Designing a minibinder against a WGR domain

A tryptophan closes the strand at the centre of this site, just after a cysteine and with acidic residues nearby. The target is a WGR domain-containing protein from Lichenibacterium ramalinae, possibly a single domain of it. All structures and binding changes here are computed by a model, not measured.

Target sequence: MEHSPLGRQVTRAGVTVRVLIYRVPSEDLRWTLEIEDRLGGSTCWNRTFATAQEAYDVFEQHVRLEGIRSFTEPAARS

The 85-residue starting binder: NEEEELSEEERREARERMRRKAVRLFKSSPKRELKIIFEMEDEDPEEIKAVIKEAAKLVDPKMKVEVEVEKSKLGLIINIRIILP

The two are predicted to dock like this:
């Protein structure tokens, strides 16, 4: 398993998540984006990305549109 | 019918890819909750749930998961609550 150096901890509005950008080159040269919170939760995109920068950009877009707390919120109960 | 064959093959490969990803996610670290974001609008939620439950059993037969499907502005979010024995 190979991790991109673009993966990092990000803190916004007092919330900290760990951005993981990685690939398994023996299986796929494309990159996976995964976000870990501090509460035992994880968010992963089903699609893969041609570059690690593209994956990181999707993380930033998600934060802009849904906010960083979208990663830490439990599943909505209806 | 060639169109039917290609569609079936494409579906099988996508299912296999999803199963492999789910297995990796369950194995990579201890977690209580997992969200998987599908940006494609044509995903079948019931097939996704089935694949996730298959993956959980492959990782640990005692692992139980509750799977809920949520629609958002950015696509389909699959919310998975992992219940440990």
């Amino acid at each position: 398993m190979e991790h991109s150096p673009l993966g990092r901890q990000v803190t916004r509005a007092g919330v900290t998540v760990r951005v993981l950008i990685y690939r398994v080159p023996s299986e796929d040269l494309r990159w996976t984006l995964e976000i870990e919170d501090r509460l035992g939760g994880s968010t992963c995109w089903n699609r893969t990305f041609a570059t690690a920068q593209e994956a990181y950009d999707v993380f930033e877009q998600h934060v802009r549109l849904e906010g960083i707390r979208s990663f830490t919120e439990p599943a909505a109960r209806s | 019918n060639e169109e039917e064959e290609l569609s079936e093959e494409e579906r099988r490969e996508a299912r296999e890819r999803m199963r492999r990803k789910a297995v990796r996610l369950f194995k990579s670290s201890p977690k209580r909750e997992l969200k998987i974001i599908f940006e494609m609008e044509d995903e079948d939620p019931e097939e996704i749930k089935a694949v996730i439950k298959e993956a959980a059993k492959l990782v640990d037969p005692k692992m139980k998961v509750e799977v809920e499907v949520e629609k958002s502005k950015l696509g389909l979010i699959i919310n998975i609550r992992i219940i440990l024995p």

The binder's first strand pairs with the target's backbone from Gly40 to Asn46, and its first helix lies alongside. Each variant edits the working design, the best binder so far.

The first variant is Ile36Leu, in the pairing strand, where isoleucine rests against target Asn46. Scoring it suggests essentially unchanged binding, and it is not adopted. Leucine only grazes target Cys44, so the Asn46 contact seems to matter little.

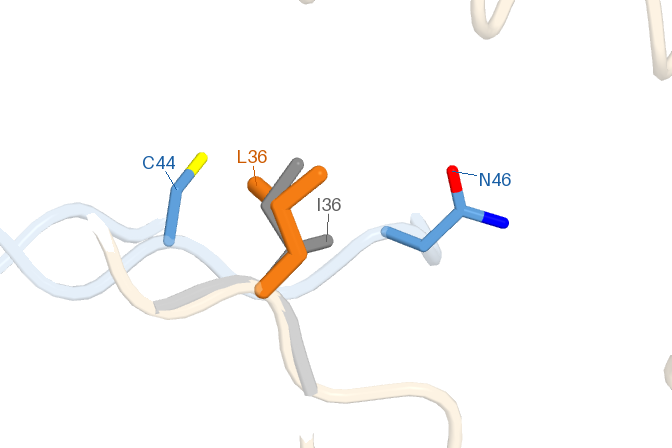
Ile36Leu beside target Cys44 and Asn46, with the old side chain gray, the new one orange and target residues blue. Only one of the repeated predictions is pictured each time, with dashes for its possible hydrogen bonds; some don't hold up in repeat predictions, and the text doesn't count them.

Next come Arg24Gln, Leu25Tyr, Ser29Gly and Ile37Val. In the helix, Arg24 touches target Tyr22 and Val24 and pairs with Glu27, while Leu25 covers target Cys44. Loop residue Ser29 brushes target Glu36, and strand residue Ile37 lies on target Thr43 and Trp45. By the model's reckoning, this is a weaker binder. The first three positions lose contact, and valine keeps the strand pairing but not Thr43. The losses may add up.

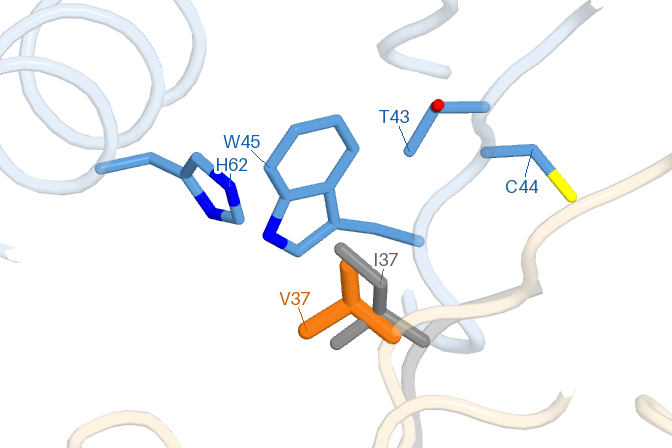
Ile37Val with target Thr43, Cys44, Trp45 and His62.

Another variant combines Lys31Arg, Ile37Lys and Leu74Phe. Lys31, in the loop before the pairing strand, touches target Ser42; Ile37 covers target Thr43 and Trp45; and loop residue Leu74 meets target His62, Leu65 and Glu66. Assessed for binding, it is predicted to be much weaker than the working design. Arginine loses contact, phenylalanine only skims Glu66, and the binder's Glu39 loses its salt bridge to target Arg47. Lys37 keeps its neighbours and adds target His62, but may bring charge to a patch that prefers hydrocarbon.

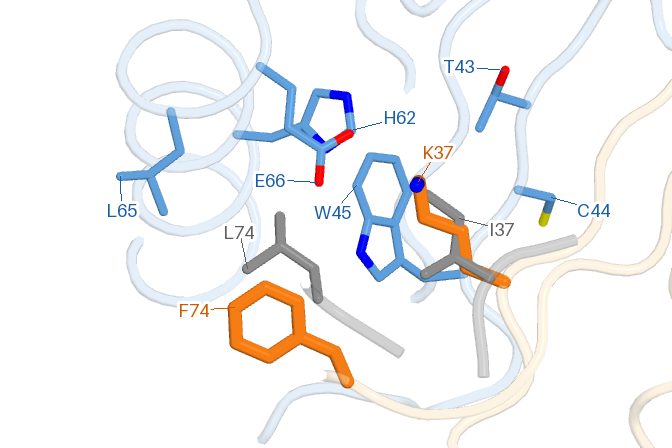
Ile37Lys and Leu74Phe with target Thr43, Trp45, His62, Leu65 and Glu66.

Lys31Ile alone replaces the lysine lying against target Ser42. Against the working design, predicted binding is far worse. Isoleucine still touches Ser42, so the contacts do not explain the drop. A long, charged side chain may simply suit this loop, close to target Glu34.

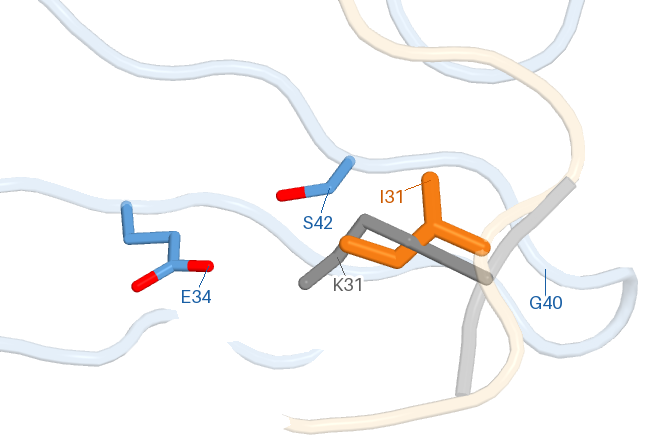
Lys31Ile with target Glu34, Gly40 and Ser42.

Leu34Ile changes a strand residue that also rests on target Ser42. Scoring suggests better binding, and it joins the working design. Isoleucine itself hardly reaches Ser42, but the preceding loop engages: Ser29 hydrogen-bonds to target Glu36, Lys31 forms a salt bridge with target Glu34, and Arg32 bonds to the backbone of target Leu39. Beta-branched residues favor strands, so isoleucine may help position that loop.

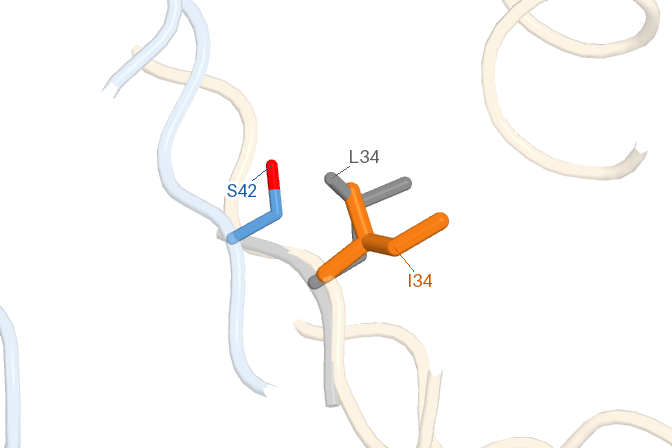
Leu34Ile beside target Ser42.

Leu25Glu, Ser29Ala, Lys35Phe and Ile36Val follow together. Leu25 covers target Cys44, Ser29 bonds to target Glu36, and Ile36 touches target Asn46. Lys35, in mid-strand, lies on target Thr43 and bonds to the backbone of target Ser70. The model reckons this a far weaker binder. It cannot place the binder reliably, so there are no new contacts to interpret and no way to single out an edit.

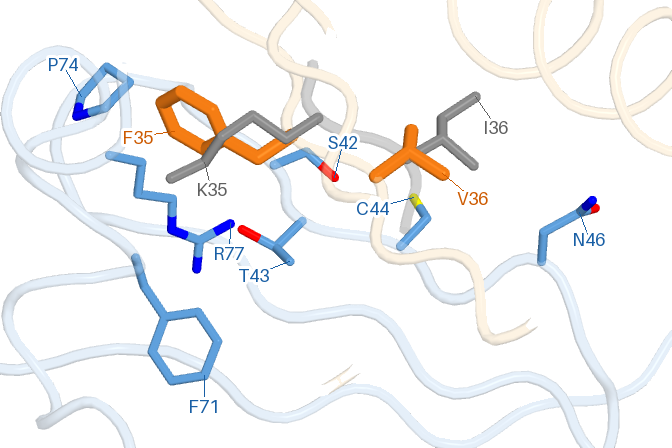
Lys35Phe and Ile36Val with target Ser42, Thr43, Cys44, Asn46 and Phe71.

Leu74Glu changes the loop leucine, which now touches target Glu66. When binding is assessed, the prediction is weaker than for the working design. Glutamate makes no lasting contact, plausibly because one acid repels the other.

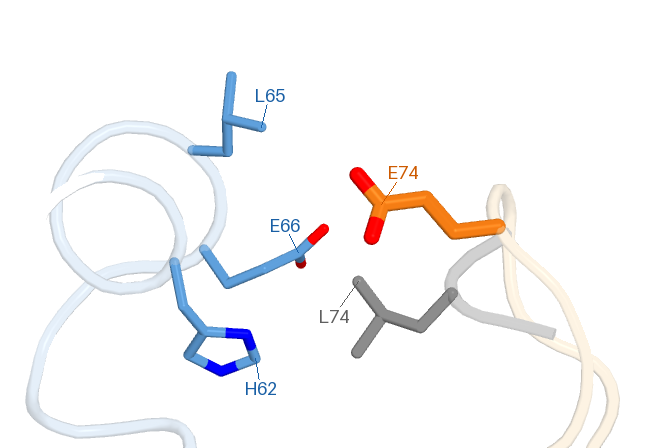
Leu74Glu with target His62, Leu65 and Glu66.

The next variant carries Leu25Phe, Lys31Ser, Glu39Asp and Glu70Gln. Leu25 sits on target Cys44, and Lys31 pairs with target Glu34. Glu39, just past the pairing strand, touches target Trp45 and pairs with Arg47, while second-strand Glu70 grazes target Ala76 and Arg77. The computed comparison comes out far worse. Phenylalanine adds contact with target Glu34, aspartate keeps Arg47 but leaves Trp45, and glutamine loses contact. Serine bonds to the backbone of target Gly40 but gives up the salt bridge, a likely cost given the earlier result at position 31.

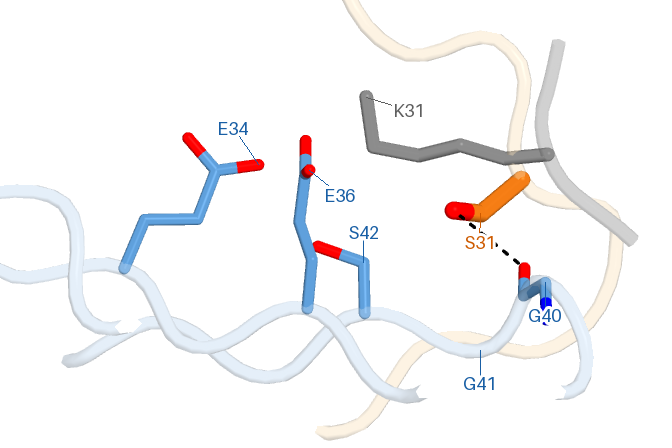
Lys31Ser with target Glu34, Glu36, Gly40, Gly41 and Ser42.

Glu5Lys, Glu33Arg and Glu70Val come next. Helix residue Glu5 is clear of the target, Glu33 pairs through its backbone with target Gly40 and Ser42 and bonds to the backbone of target Ala75, and Glu70 grazes the target's tail. Scoring suggests better binding, and all three are carried forward. Arg33 forms a salt bridge with target Asp37, bonds to the backbone of target Phe71 and Thr72, and lies along Glu73 and Pro74. Val70 rests on target Arg77, while Lys5 touches nothing. Arginine's charge and reach make it the likeliest contributor, though it is not tested alone.

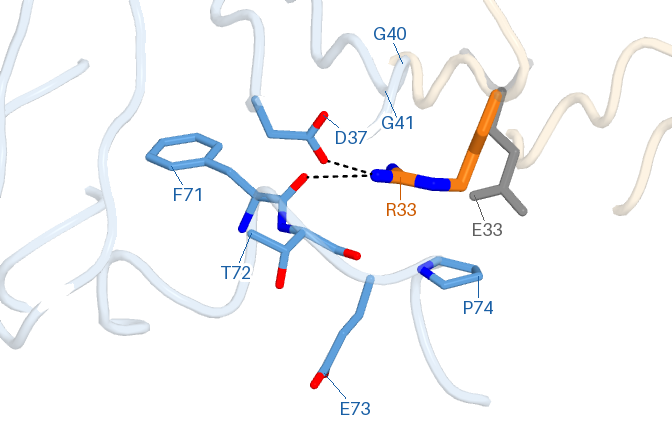
Glu33Arg with target Asp37, Gly40, Gly41, Phe71, Thr72, Glu73 and Pro74.

In Ala14Lys, Met40Thr and Leu74Val, only the leucine has a steady partner, target Glu66. By the model's reckoning, the variant is about as good as the working design, which stays. Valine just brushes Glu66 and the others remain out of contact, suggesting that position 74 tolerates a smaller nonpolar residue.

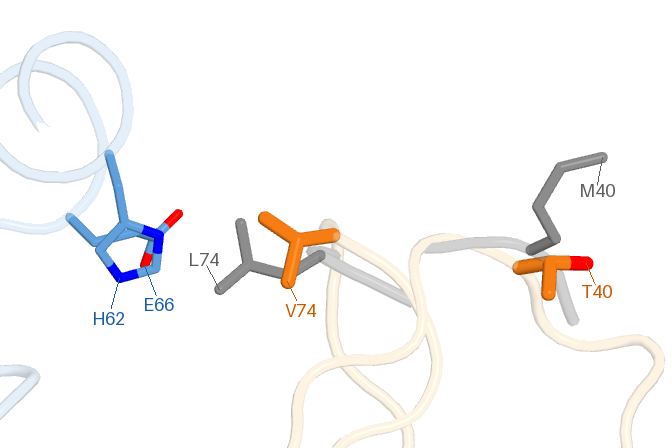
Leu74Val and Met40Thr, with target His62 and Glu66.

Lys21Leu, Arg33Ile, Glu39Asp and Glu68Arg are tried together. Helix residue Lys21 bonds to the backbone of target Trp45, Arg33 links target Asp37 to the region around Thr72, Glu39 touches target Trp45, and second-strand Glu68 pairs with target Arg77. On assessment, the variant is expected to bind less strongly. Leucine settles on target Cys44, isoleucine keeps only backbone pairing with target Ser42, and the other two barely reach the target. The lost polar contacts probably account for the decline.

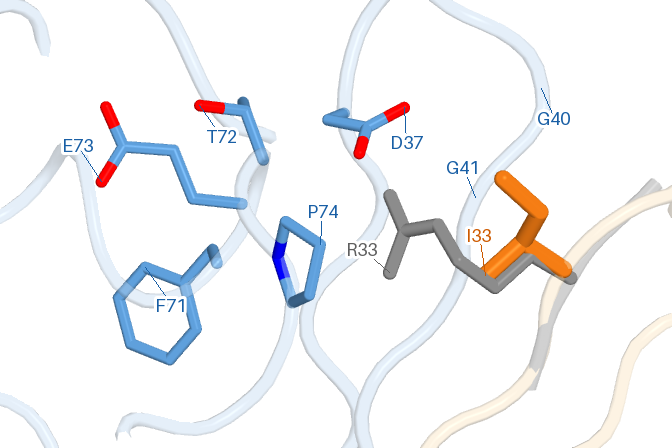
Arg33Ile with target Asp37, Gly40, Gly41 and Phe71 through Pro74.

Another set is Lys21Gln, Ser29Thr, Lys35Glu and Glu39Lys. Lys21 and Glu39 both meet target Trp45, Ser29 grazes target Glu36, and Lys35 bonds to the backbone of target Ser70 and Glu73. Relative to the working design, modelled binding is far worse. Glutamine keeps the Trp45 bond, but threonine and Lys39 make no contact. Glu35 retains strand pairing and bonds to the backbone of target Ala75, yet loses Ser70 and Glu73, perhaps because a carboxylate cannot donate hydrogen bonds to carbonyls.

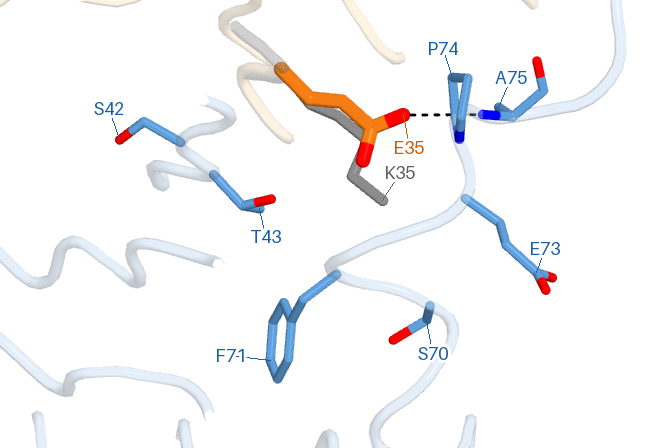
Lys35Glu with target Thr43, Ser70, Phe71, Glu73, Pro74 and Ala75.

Arg32Leu, Lys35Ile and Lys73Glu replace basic residues. Arg32 bonds to the backbone of target Leu39, Lys35 to that of target Ser70 and Glu73, and loop residue Lys73 pairs with target Glu66. Scoring suggests much poorer binding. All those links vanish, although strand pairing survives and isoleucine rests on target Thr43 and Phe71. Nonpolar contact appears a poor exchange for these charged groups, but their separate roles are unresolved.

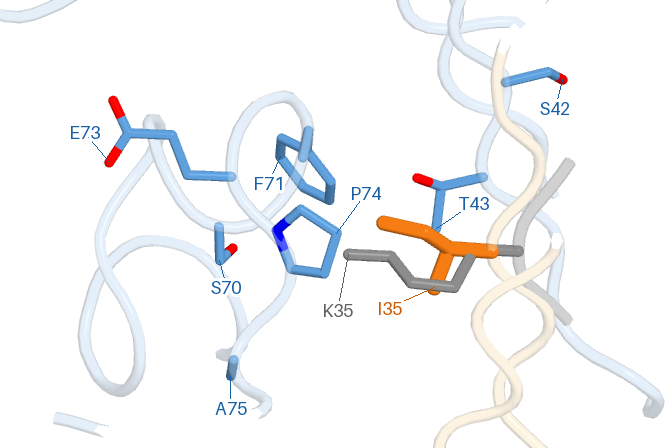
Lys35Ile with target Thr43, Ser70, Phe71, Glu73, Pro74 and Ala75.

Ser29Pro changes the loop serine that brushes target Glu36. The model rates this a weaker binder than the working design. Proline makes no contact, and the binder's Arg33 loses its bond to target Thr72, while its Glu39 leaves target Trp45. The rigid ring may shift the loop and the strand after it.

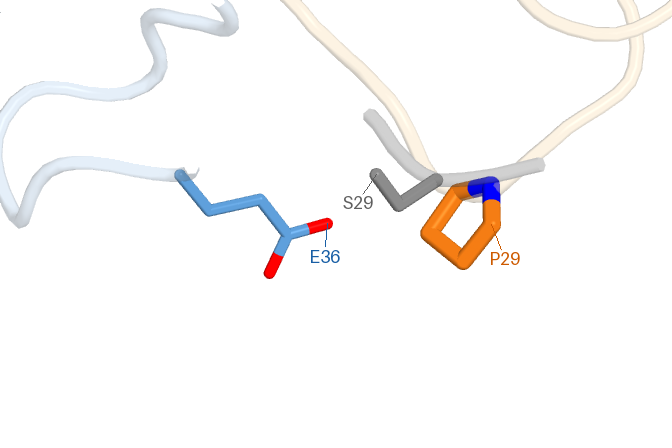
Ser29Pro beside target Glu36.

Ala14Lys, Met18Leu, Ser72Thr and Ile78Val lie at the margins. Helix residue Met18 grazes target Asn46, loop residue Ser72 grazes target Ser78, and Ala14 and third-strand Ile78 have no partner. Assessed for binding, the variant is predicted to be stronger, and it becomes the working design. The new side chains touch little, with threonine also skimming target Ala75 and Ala76. Elsewhere, the binder's Arg24, Leu25 and Lys35 gain contact with target Tyr22, Glu34 and Pro74, respectively. The benefit may be indirect, and no single edit can take the credit.

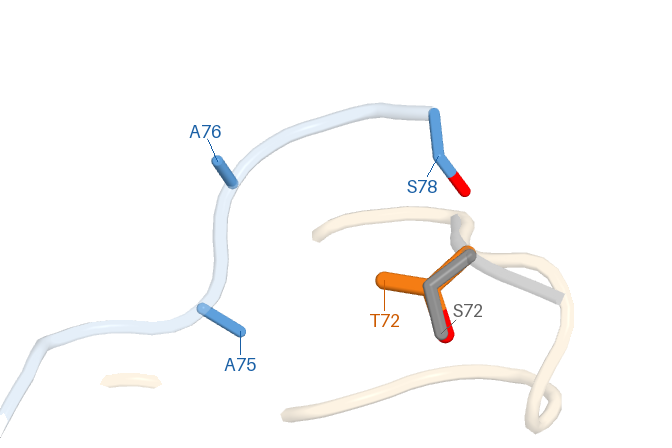
Ser72Thr with target Ala75, Ala76 and Ser78.

Next are Lys21Val, Glu43Leu and Asn79Asp. Lys21 touches target Cys44 and Asn46 and bonds to the backbone of Trp45, loop residue Glu43 is free, and third-strand Asn79 rests on target Pro74 and Ala75. The computed comparison comes out worse. Valine only grazes Asn46, leucine touches nothing, and aspartate keeps just a bond to the Ala75 backbone. The binder's Arg20 and Arg24 also lose their salt bridges to target Glu27, suggesting a loosened helix.

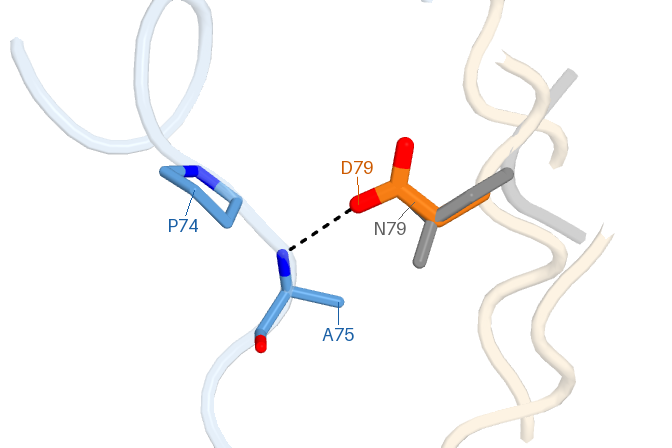
Asn79Asp with target Pro74 and Ala75.

Glu3Phe, Glu8Pro and Glu47Lys alter helix positions with no target contact. Scoring suggests about the same binding, and the working design stays. The replacements also sit clear of the target, which probably explains the indifference.

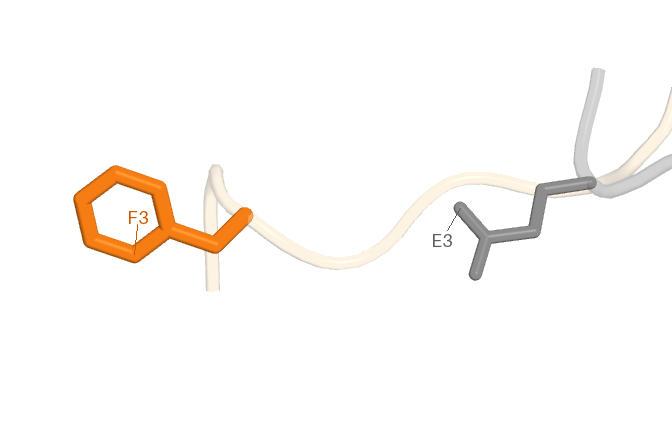
Glu3Phe, with the old binder laid onto the new pose and no target residue close enough to draw.

Asn79Asp alone replaces the asparagine on target Pro74 and Ala75. By the model's reckoning, it binds about as well as the working design, and it is not adopted. Aspartate again loses the packing but keeps the bond to Ala75. The earlier decline therefore more likely involves Lys21Val or Glu43Leu, with the lysine the stronger suspect.

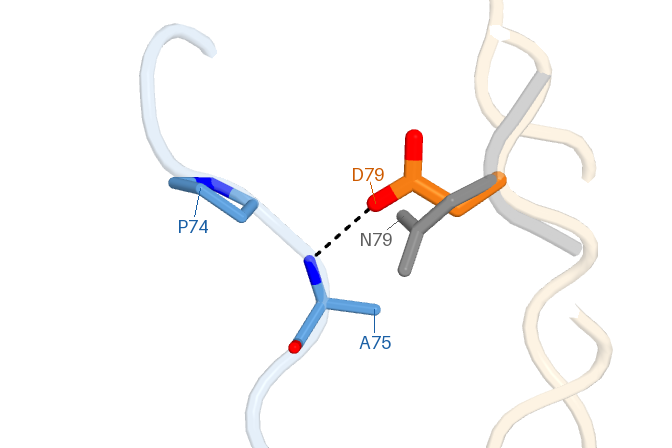
Asn79Asp beside target Pro74 and Ala75.

The best design overall carries Glu5Lys, Ala14Lys, Met18Leu, Glu33Arg, Leu34Ile, Glu70Val, Ser72Thr and Ile78Val. Its interface is modelled with confidence, and it is predicted to bind far better than the start.

Final sequence: NEEEKLSEEERREKRERLRRKAVRLFKSSPKRRIKIIFEMEDEDPEEIKAVIKEAAKLVDPKMKVEVEVVKTKLGLIVNIRIILP

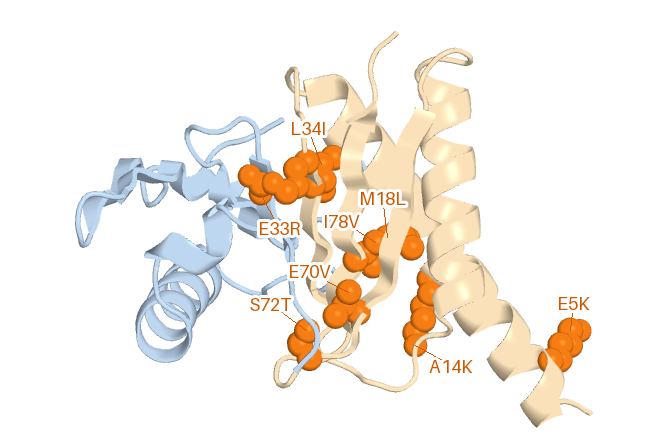
The final complex, with the target pale blue, the binder pale orange and side chains that differ from the start as orange spheres.

The predictions favor a binder strand paired with target Gly40 through Asn46, with isoleucine at binder position 34 and Ile37 covering target Thr43 and Trp45. Around it they favor long, basic side chains: Lys31 toward target Glu34, Arg33 toward target Asp37, and Lys35 toward the backbone of target Ser70 and Glu73. In the helix, Lys21 reaches the backbone of target Trp45, Arg20 and Arg24 meet target Glu27, and Leu25 covers target Cys44. Beside target Glu66, the favored arrangement is Lys73 followed by a modest nonpolar residue.

Single edits argue against isoleucine at binder position 31, proline at 29 and glutamate at 74. Replacing Lys21, Arg33, Lys35 or Ile37 also looks unfavorable, though that evidence comes only from combined edits. Leucine at 36, aspartate at 79 and the distant helix edits make little predicted difference.